# Side-chain replacements in a nanobody designed against an AhpD-family protein

The target was an alkylhydroperoxidase-like protein of the AhpD family, from Actinomycetota.

Target sequence: MTAIAPSPSDYVAHTPRIADLPRVARENYHAMRRLAGSVELDPILRHLIDIRVSQLNGCVYCLDMHHNEARDDGETTQRLDTLAGWRESPFFTASERAALGLAEAMTRLTDGPVPDAVYDEAARQFDEHALTQVIFAITVINSWNRLMVTTQALPPTR

Starting nanobody, numbered sequentially along the chain: EVQLVESGGGLVQPGGSLRLSCVGSGRTFSSSRMGWYRQAPGQEPEFLARINYRGRAKYADSVKGRFTISRDLAKSTVYLQMDYLKPEDTAVYYCNAHVGGFMPDAWGQGTQVTVSS

The predicted pose of the binder on its target:
């Protein structure tokens, strides 16, 4: 049996728009970094939020980065491969499911406000401080997704 | 923002031991991946060891079995226990915190380790 690999010309080009965002918008970029760094959340939970939001927003740069960081922290292939189907899955804890539900609702604000049931479940799983950290984590990754998608940032080849 | 201060370096005989300490501060220290690197004059920095927030450690082959990384979250401190030291271990040793995402790594100022008879 002979496998035929695609040639380089079979791929669609995707060109970055702003090559050096940290230089061009130095103060804005650093302020975003400070906000992202202020979030106090368990790294495993934060990886799940970052990945799920990046899936919804189609941010390839953020997907590559956060998948690699999650695996480096010991996340399983099964949990990552099934994350988009978390509602159908026994592989996530009640608090993880609550955070993922909130993340989806906050990312899809053009579909409507965050439903009371979604917010209330997150409030049952997280105390006030932790809940605000989840909310800020979701806000931060949505903001980074907008920047990276708009500028067509490319992940490195691995 | 994480700030790091190393200590515990010094002069030691071959075959001896040292314990390096790295005291961290900042909002996300307990959730950061912590690591140790070293750099001898005129050489590129060499990765030695890292430990994640749950205590999972990884080591470079050059130091496996001789160096042990550990952390004490209550004291905001990361340690590098170095045993059976050799002259080729002579370098400046740096503590590193990988904050993650878009944040740059944090680095300490370094501490000199000299292994000499």
């Amino acid at each position: 049996m002979t496998a035929i690999a695609p040639s380089p010309s079979d791929y669609v080009a995707h060109t970055p728009r702003i090559a050096d965002l940290p230089r061009v918008a130095r103060e804005n970029y650093h302020a975003m970094r400070r906000l992202a760094g202020s979030v106090e959340l368990d790294p495993i939970l934060r990886h799940l939020i970052d990945i799920r939001v990046s899936q919804l927003n189609g941010c390839v740069y953020c997907l590559d980065m956060h998948h690699n960081e999650a695996r480096d922290d010991g996340e399983t292939t099964q949990r990552l491969d099934t994350l988009a189907g978390w509602r159908e899955s026994p592989f996530f804890t009640a608090s993880e499911r609550a955070a993922l539900g909130l993340a989806e609702a906050m990312t899809r604000l053009t579909d409507g406000p965050v439903p009371d049931a979604v917010y209330d479940e997150a409030a049952r799983q997280f105390d006030e401080h932790a809940l605000t950290q989840v909310i800020f984590a979701i806000t931060v990754i949505n903001s980074w997704n907008r920047l990276m998608v708009t500028t067509q940032a490319l992940p490195p080849t691995r | 923002e994480v700030q790091l201060v190393e200590s515990g370096g010094g002069l030691v005989q071959p075959g001896g031991s040292l314990r390096l300490s790295c005291v961290g501060s900042g909002r996300t220290f307990s959730s950061s991946r912590m690591g140790w690197y070293r750099q001898a004059p005129g050489q590129e920095p060499e990765f030695l060891a890292r430990i994640n927030y749950r205590g999972r450690a990884k080591y470079a082959d050059s130091v496996k079995g001789r160096f042990t990384i550990s952390r004490d979250l209550a004291k905001s401190t990361v340690y590098l226990q170095m045993d059976y030291l050799k002259p080729e271990d002579t370098a400046v040793y740096y503590c590193n915190a990988h904050v993650g995402g878009f944040m740059p790594d944090a680095w300490g100022q370094g501490t000199q380790v000299t292994v000499s008879s």

All structures and outcomes described here were computed, and no binding was measured.

Step 1. Three binder residues were replaced: R to T at position 33 in CDR1, and N to Y at 52 and R to S at 54 in CDR2. Binder R33 had formed salt bridges with target D72 and D73, N52 had grazed D73, and R54 had paired with target D42 and rested against I44. Predicted binding was essentially unchanged, and the starting design was retained. Y52 lay against target D72, S54 met D73 and T33 only brushed it, so new packing may have offset the lost charge pairs.

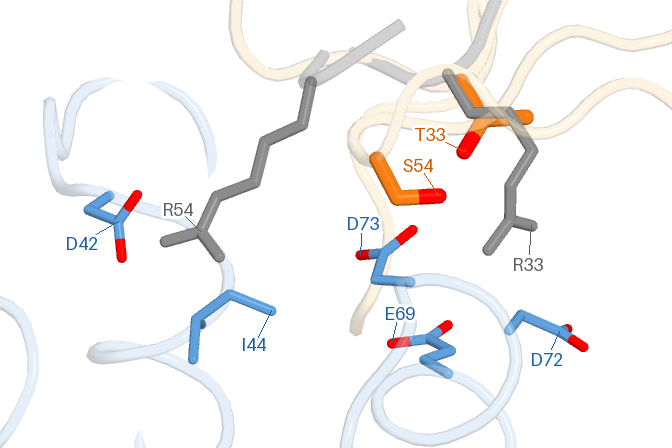
R to T at position 33 and R to S at 54 near target D42, I44, D72 and D73, with old side chains in gray, new ones in orange and target residues in blue. In every panel, a dashed line is a polar contact in that particular model; a bond that most other predictions lack is treated as absent in the text.

Step 2. The replacements were S to A at position 31 in CDR1 and H to F at 98 in CDR3. S31 had rested against target P43, while H98 had lightly touched target E69. The design ranked lower and was discarded. Both replacements removed polar groups, but the complex could not be modelled reliably, leaving the cause unresolved.

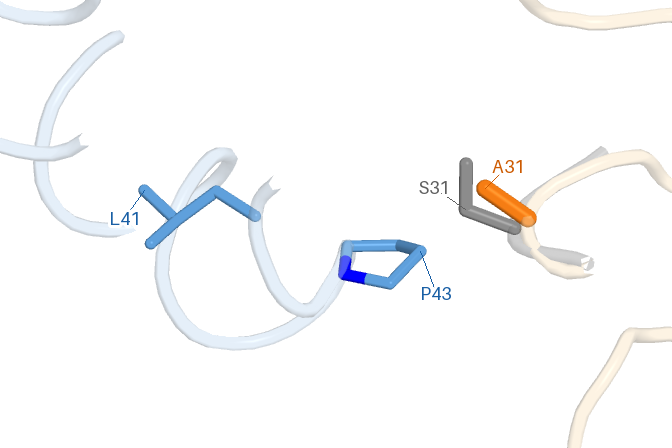
S to A at position 31, with target L41 and P43.

Step 3. Y to F at position 53 in CDR2 was combined with G to S at 100 in CDR3. Y53 had contacted target P43 and D73 and hydrogen-bonded to the backbone of I44; G100 had just reached target E69. The pair was predicted to be deleterious and was dropped. No dependable binding geometry emerged. Either the missing hydroxyl or the loss of glycine's flexibility could have contributed.

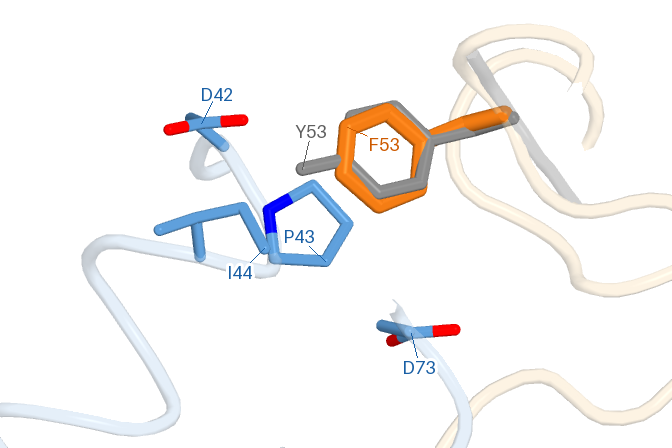
Y to F at position 53, with target D42, P43, I44 and D73.

Step 4. This step introduced Y to A at position 53 and F to L at 102 in CDR3. Y53 had lain over target P43 and D73. F102 had nestled among target Y61, C62, M65, W144 and M148, with its backbone hydrogen-bonded to target R33. Predicted binding was reduced, so the starting design stood. The binder's placement became uncertain, plausibly because two aromatic rings had been removed from the interface at once.

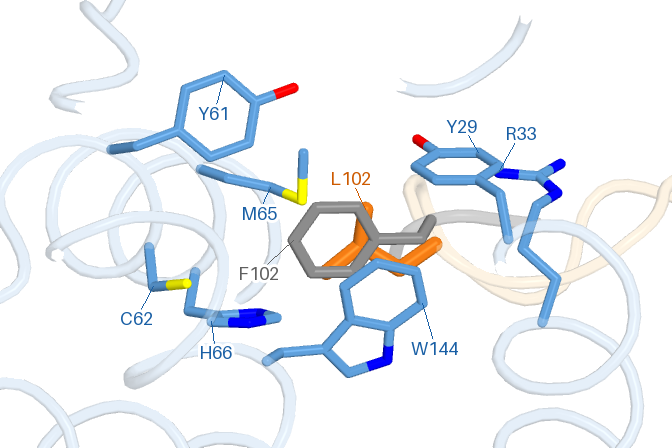
F to L at position 102, with target R33, Y61, C62, M65 and W144.

Step 5. A single replacement was made in CDR3, M to A at position 103, where the methionine had leaned against target R33. The modelled interaction became much stronger, and this variant became the best design so far. A103 formed a backbone hydrogen bond with target R33. Elsewhere, binder R27 met target E40, R56 bonded to the backbone of target D72, and K58 formed a salt bridge with D72. Removing a long side chain probably let the whole nanobody settle more favorably.

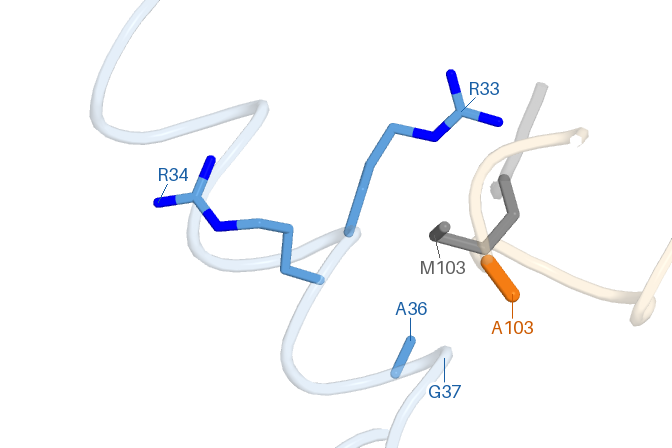
M to A at position 103, with target R33, R34, A36 and G37.

Step 6. Two binder arginines were replaced, R to G at position 33 and R to H at 56 in CDR2. The first had paired with target D73, and the second had bonded to the backbone of D72. The combination was predicted to be neutral and was not kept. Neither new residue maintained contact with the target, but binder N52 gained a hydrogen bond to the D72 backbone, which may have compensated.

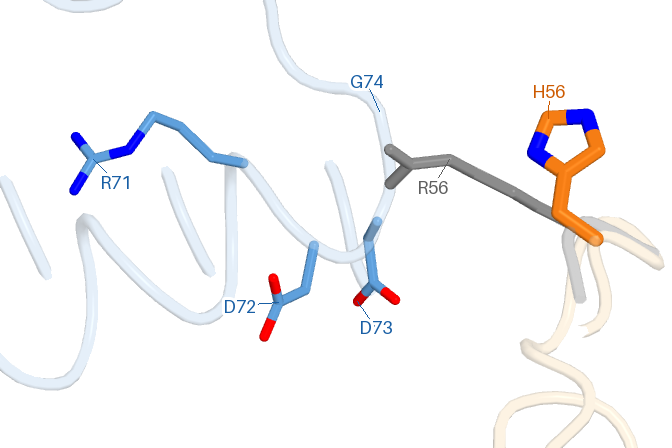
R to H at position 56, with target R71, D72, D73 and G74.

Step 7. Y to F at position 53 was paired with V to L at 99 in CDR3. Y53 had covered target P43, I44 and D73, whereas V99 had made no lasting contact. Predicted binding improved, and both replacements were carried forward. F53 kept the tyrosine's partners and L99 reached target G37, although binder H98 lost a hydrogen bond to E69. The longer leucine may have filled space beside the helical glycine. The hydroxyl at 53 appeared dispensable in this background, but neither replacement was tested alone.

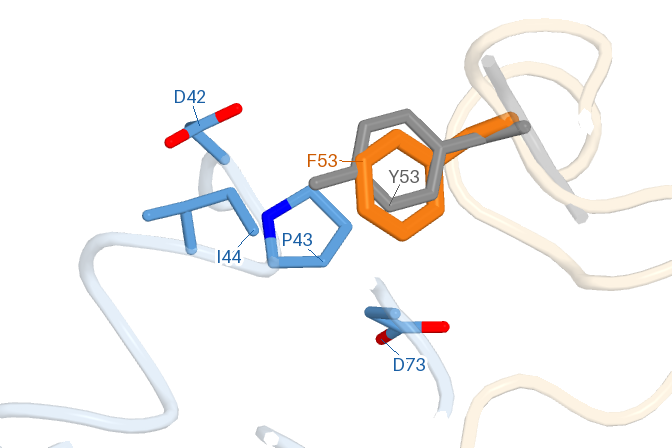
Y to F at position 53, with target D42, P43, I44 and D73.

Step 8. The replacements were N to D at position 52, F to R at 53 and F to Y at 102. N52 had grazed target D73, F53 had covered P43, I44 and D73, and F102 had sat among Y61, C62, M65 and W144. The variant ranked below the best design so far and was set aside. Y102 added target H66 and M148 to its neighbors, but R53 retained only P43, D52 made no stable contact, and binder R33 lost a hydrogen bond to target H47. Poorer packing at 53 or an added acid near target D73 may have been responsible.

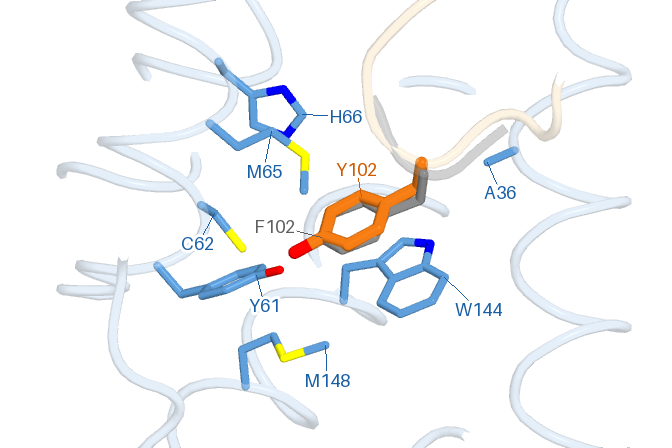
F to Y at position 102, with target Y61, C62, M65, H66, W144 and M148.

Step 9. The only replacement was T to N at position 28 in CDR1, where threonine had rested against E40 in a target loop. Predicted binding stayed about the same, and the design from step 7 was retained. N28 kept the E40 contact and hydrogen-bonded to the backbone of target G37 and V39, while binder L99 lost touch with G37. The gain and the loss may have cancelled.

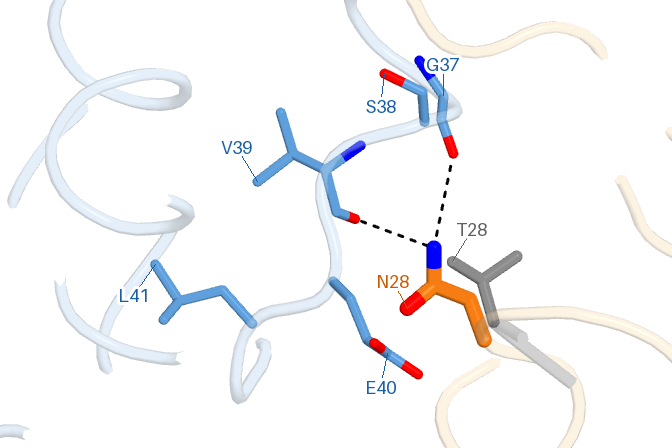
T to N at position 28, with target G37, S38, V39 and E40.

Step 10. Adjacent CDR3 residues were replaced, A to E at position 103 and P to Y at 104. A103 had bonded to target R33 through its backbone, and P104 had lain against the same arginine. The modelled interaction weakened greatly, and the pair was rejected. E103 kept that bond, contacted target A36 and G37 and formed a salt bridge with R46, while Y104 engaged target H30 and R33. Binder R27 reached S38, but L99 left G37. The many new contacts did not explain the decline; added bulk or the loss of proline's rigidity may have disturbed the loop.

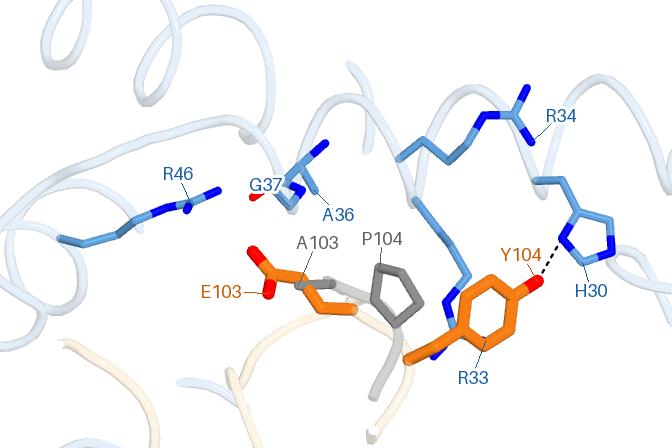
A to E at position 103 and P to Y at 104, with target H30, R33, A36, G37 and R46.

Step 11. CDR3 received L to F at position 99, F to D at 102 and D to G at 105. L99 had touched target G37, F102 had occupied the pocket around Y61 and W144, and D105 had skimmed target R33. This design ranked far lower and was abandoned. It yielded no trustworthy model of the complex. Placing a carboxylate in a largely nonpolar pocket was a likely cause, since burying a charge is costly, although the other replacements may have contributed.

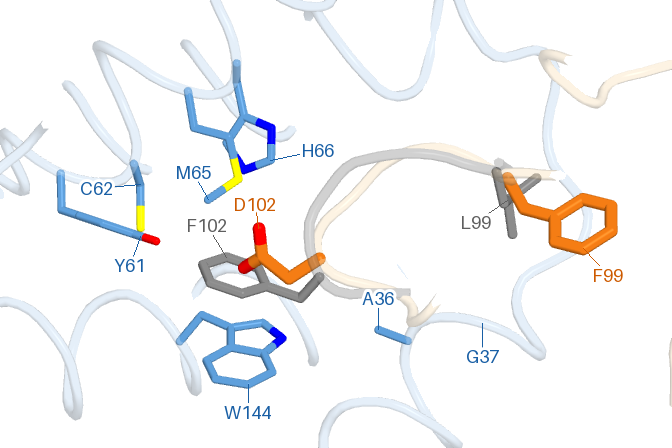
F to D at position 102 and L to F at 99, with target G37, Y61, C62, M65 and W144.

Step 12. The binder received S to R at position 31, R to A at 33 and G to R at 101 in CDR3. S31 had touched target P43, binder R33 had engaged H47 and D73, and the G101 backbone had bonded to target E69. Predicted binding was greatly reduced, and none of the three was kept. R31 spread over target E40, L41 and P43, while A33 lost contact. R101 lay against M65 and made backbone bonds to target R33 and E69, but came close to target R158. Binder F102 gained contact with H66 and lost its bond to target R33. Charge repulsion and a shifted CDR3 were plausible causes.

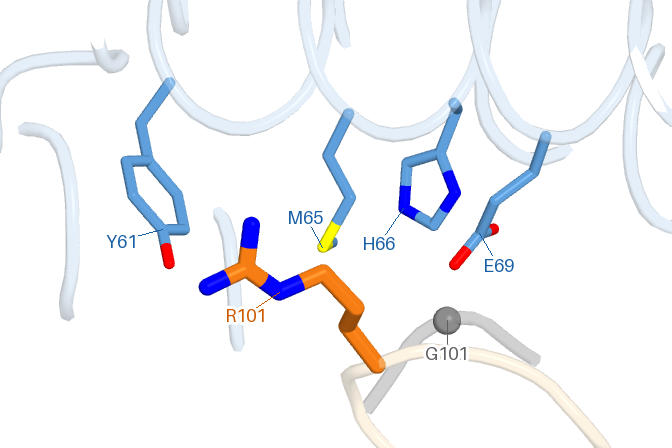
G to R at position 101, with target Y61, M65, H66 and E69.

Step 13. S to I at position 31 accompanied K to M at 58 in CDR2. S31 had adjoined target P43, and K58 had formed a salt bridge with D72. The ranking was essentially unaffected, so the design from step 7 remained in place. I31 still touched P43, M58 fell out of contact, and binder R33 lost its bond to target H47. These polar interactions were perhaps minor, or were balanced by a better nonpolar match to the proline.

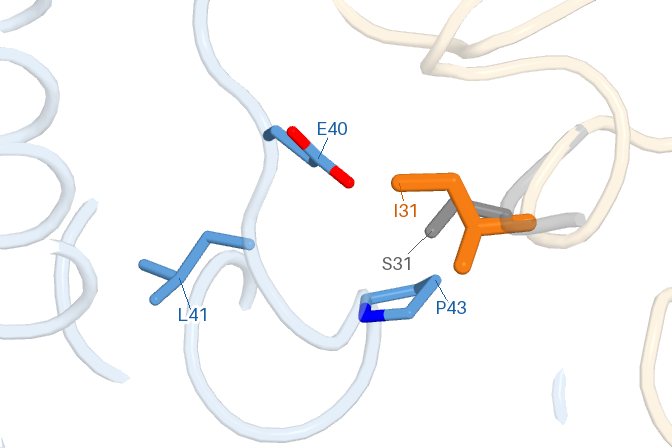
S to I at position 31, with target E40, L41 and P43.

Step 14. R to G at position 33 was combined with N to D at 52. Binder R33 had engaged target H47 and D73, and N52 had lightly touched D73. The pair was predicted to be deleterious and was discarded. Neither new residue held on to the target, although binder R54 bonded to the D73 backbone and P104 reached target R34. Because G33 had been tolerated in step 6, the likelier problem was the added negative charge near target D72 and D73, perhaps aggravated by losing the arginine.

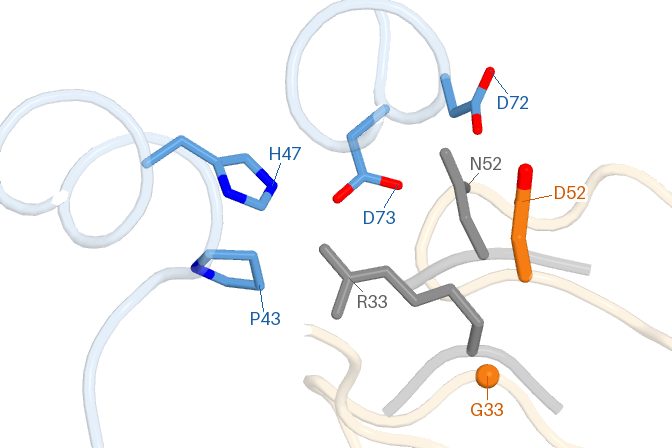
R to G at position 33 and N to D at 52, with target H47, D72 and D73.

Step 15. The replacements were F to I at position 53, R to L at 54 and F to W at 102. F53 had covered target P43, I44 and D73, R54 had paired with D42, and F102 had sat in the nonpolar pocket. The modelled interaction became weaker, and the variant was not pursued. W102 additionally reached target M148, but I53 missed I44 and L54 traded the salt bridge for contact with D73. Binder R33, N52 and H98 gained hydrogen bonds around target E69 and D72, while the contacts with H47 and G37 disappeared. Poorer coverage by CDR2 or a larger ring shifting CDR3 may have outweighed the gains.

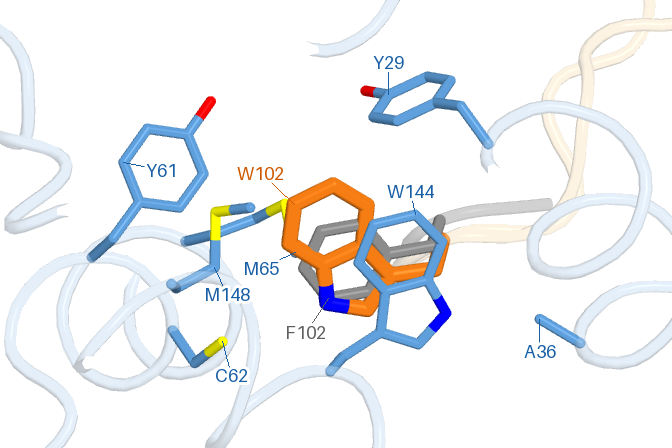
F to W at position 102, with target Y61, C62, M65, W144 and M148.

Step 16. T to N at position 28 was combined with M to I at 34, also in CDR1. T28 had rested against target E40, and M34 had made no persistent contact. The design ranked higher and became the best design so far. N28 again bonded to the backbone of target G37 and V39, and this time binder L99 stayed on G37. Since N28 alone had been neutral, the gain appeared to require I34. That residue stayed off the target and may have acted by supporting the loops from within.

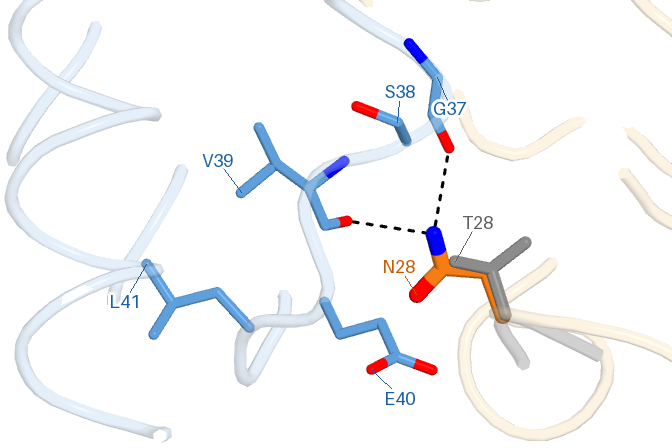
T to N at position 28, with target G37, V39, E40 and L41.

Step 17. The binder received S to R at position 31, R to K at 33 and R to D at 56. S31 had touched target P43, binder R33 had paired with D73, and R56 had bonded to the D72 backbone. The combination was predicted to be beneficial and was kept. R31 extended across target E40, L41 and P43, K33 formed salt bridges with both D72 and D73, and binder R50 also paired with D72. D56 made no lasting contact, and binder R27 lost a bond to the backbone of target S38. Broader packing and better charge pairing probably helped, though no replacement was isolated. R31 had made the same contacts in step 12, suggesting that the decline there arose from its companions.

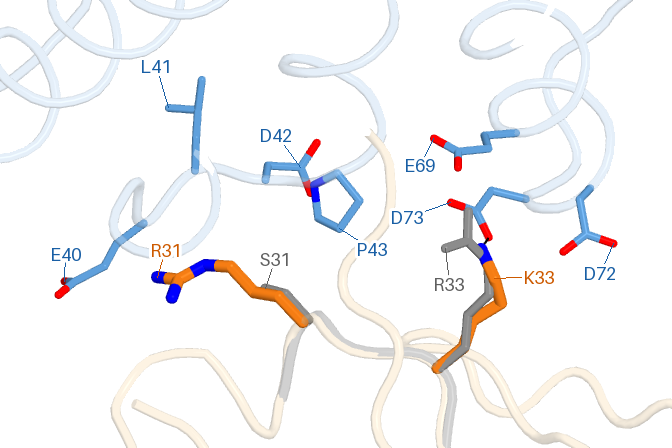
S to R at position 31 and R to K at 33, with target E40, L41, P43, D72 and D73.

The design from step 17 was the best overall, ranking far above the start with a confidently predicted interface. It carried N28, R31, K33, I34, F53, D56, L99 and A103.

Final sequence: EVQLVESGGGLVQPGGSLRLSCVGSGRNFSRSKIGWYRQAPGQEPEFLARINFRGDAKYADSVKGRFTISRDLAKSTVYLQMDYLKPEDTAVYYCNAHLGGFAPDAWGQGTQVTVSS

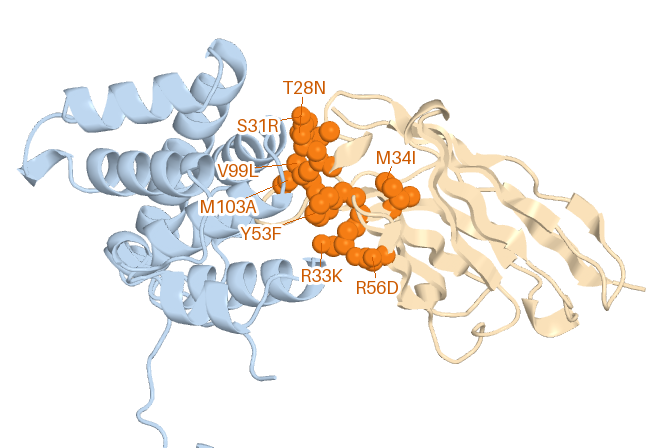
The final complex, with the target in pale blue, the binder in pale orange and side chains that differ from the start as orange spheres.

In CDR3, the predictions favored phenylalanine at binder position 102, set among target Y61, C62, M65 and W144, with a compact loop around it. G101 and A103 supplied backbone bonds to target E69 and R33, P104 rested against that arginine, and L99 reached G37. Alanine in place of methionine at 103 was the clearest single gain. In CDR1 and CDR2, they favored an aromatic ring at 53 over target P43 and I44, and basic residues at 33, 50 and 58 facing D72 and D73, although individual salt bridges could be spared. Binder R27, N28 and R31 covered the target loop around E40, apparently with indirect help from I34.

The predictions disfavored designs with any replacement tried at 102, a nonaromatic residue at 53, arginine at 101, added bulk at 103 and 104, or aspartate at 52, although aspartate was accepted at 56. These warnings all came from combined replacements and were correspondingly tentative. Extra contacts alone did not ensure stronger predicted binding; the target appeared to reward side chains that fitted without unsettling the neighboring loops.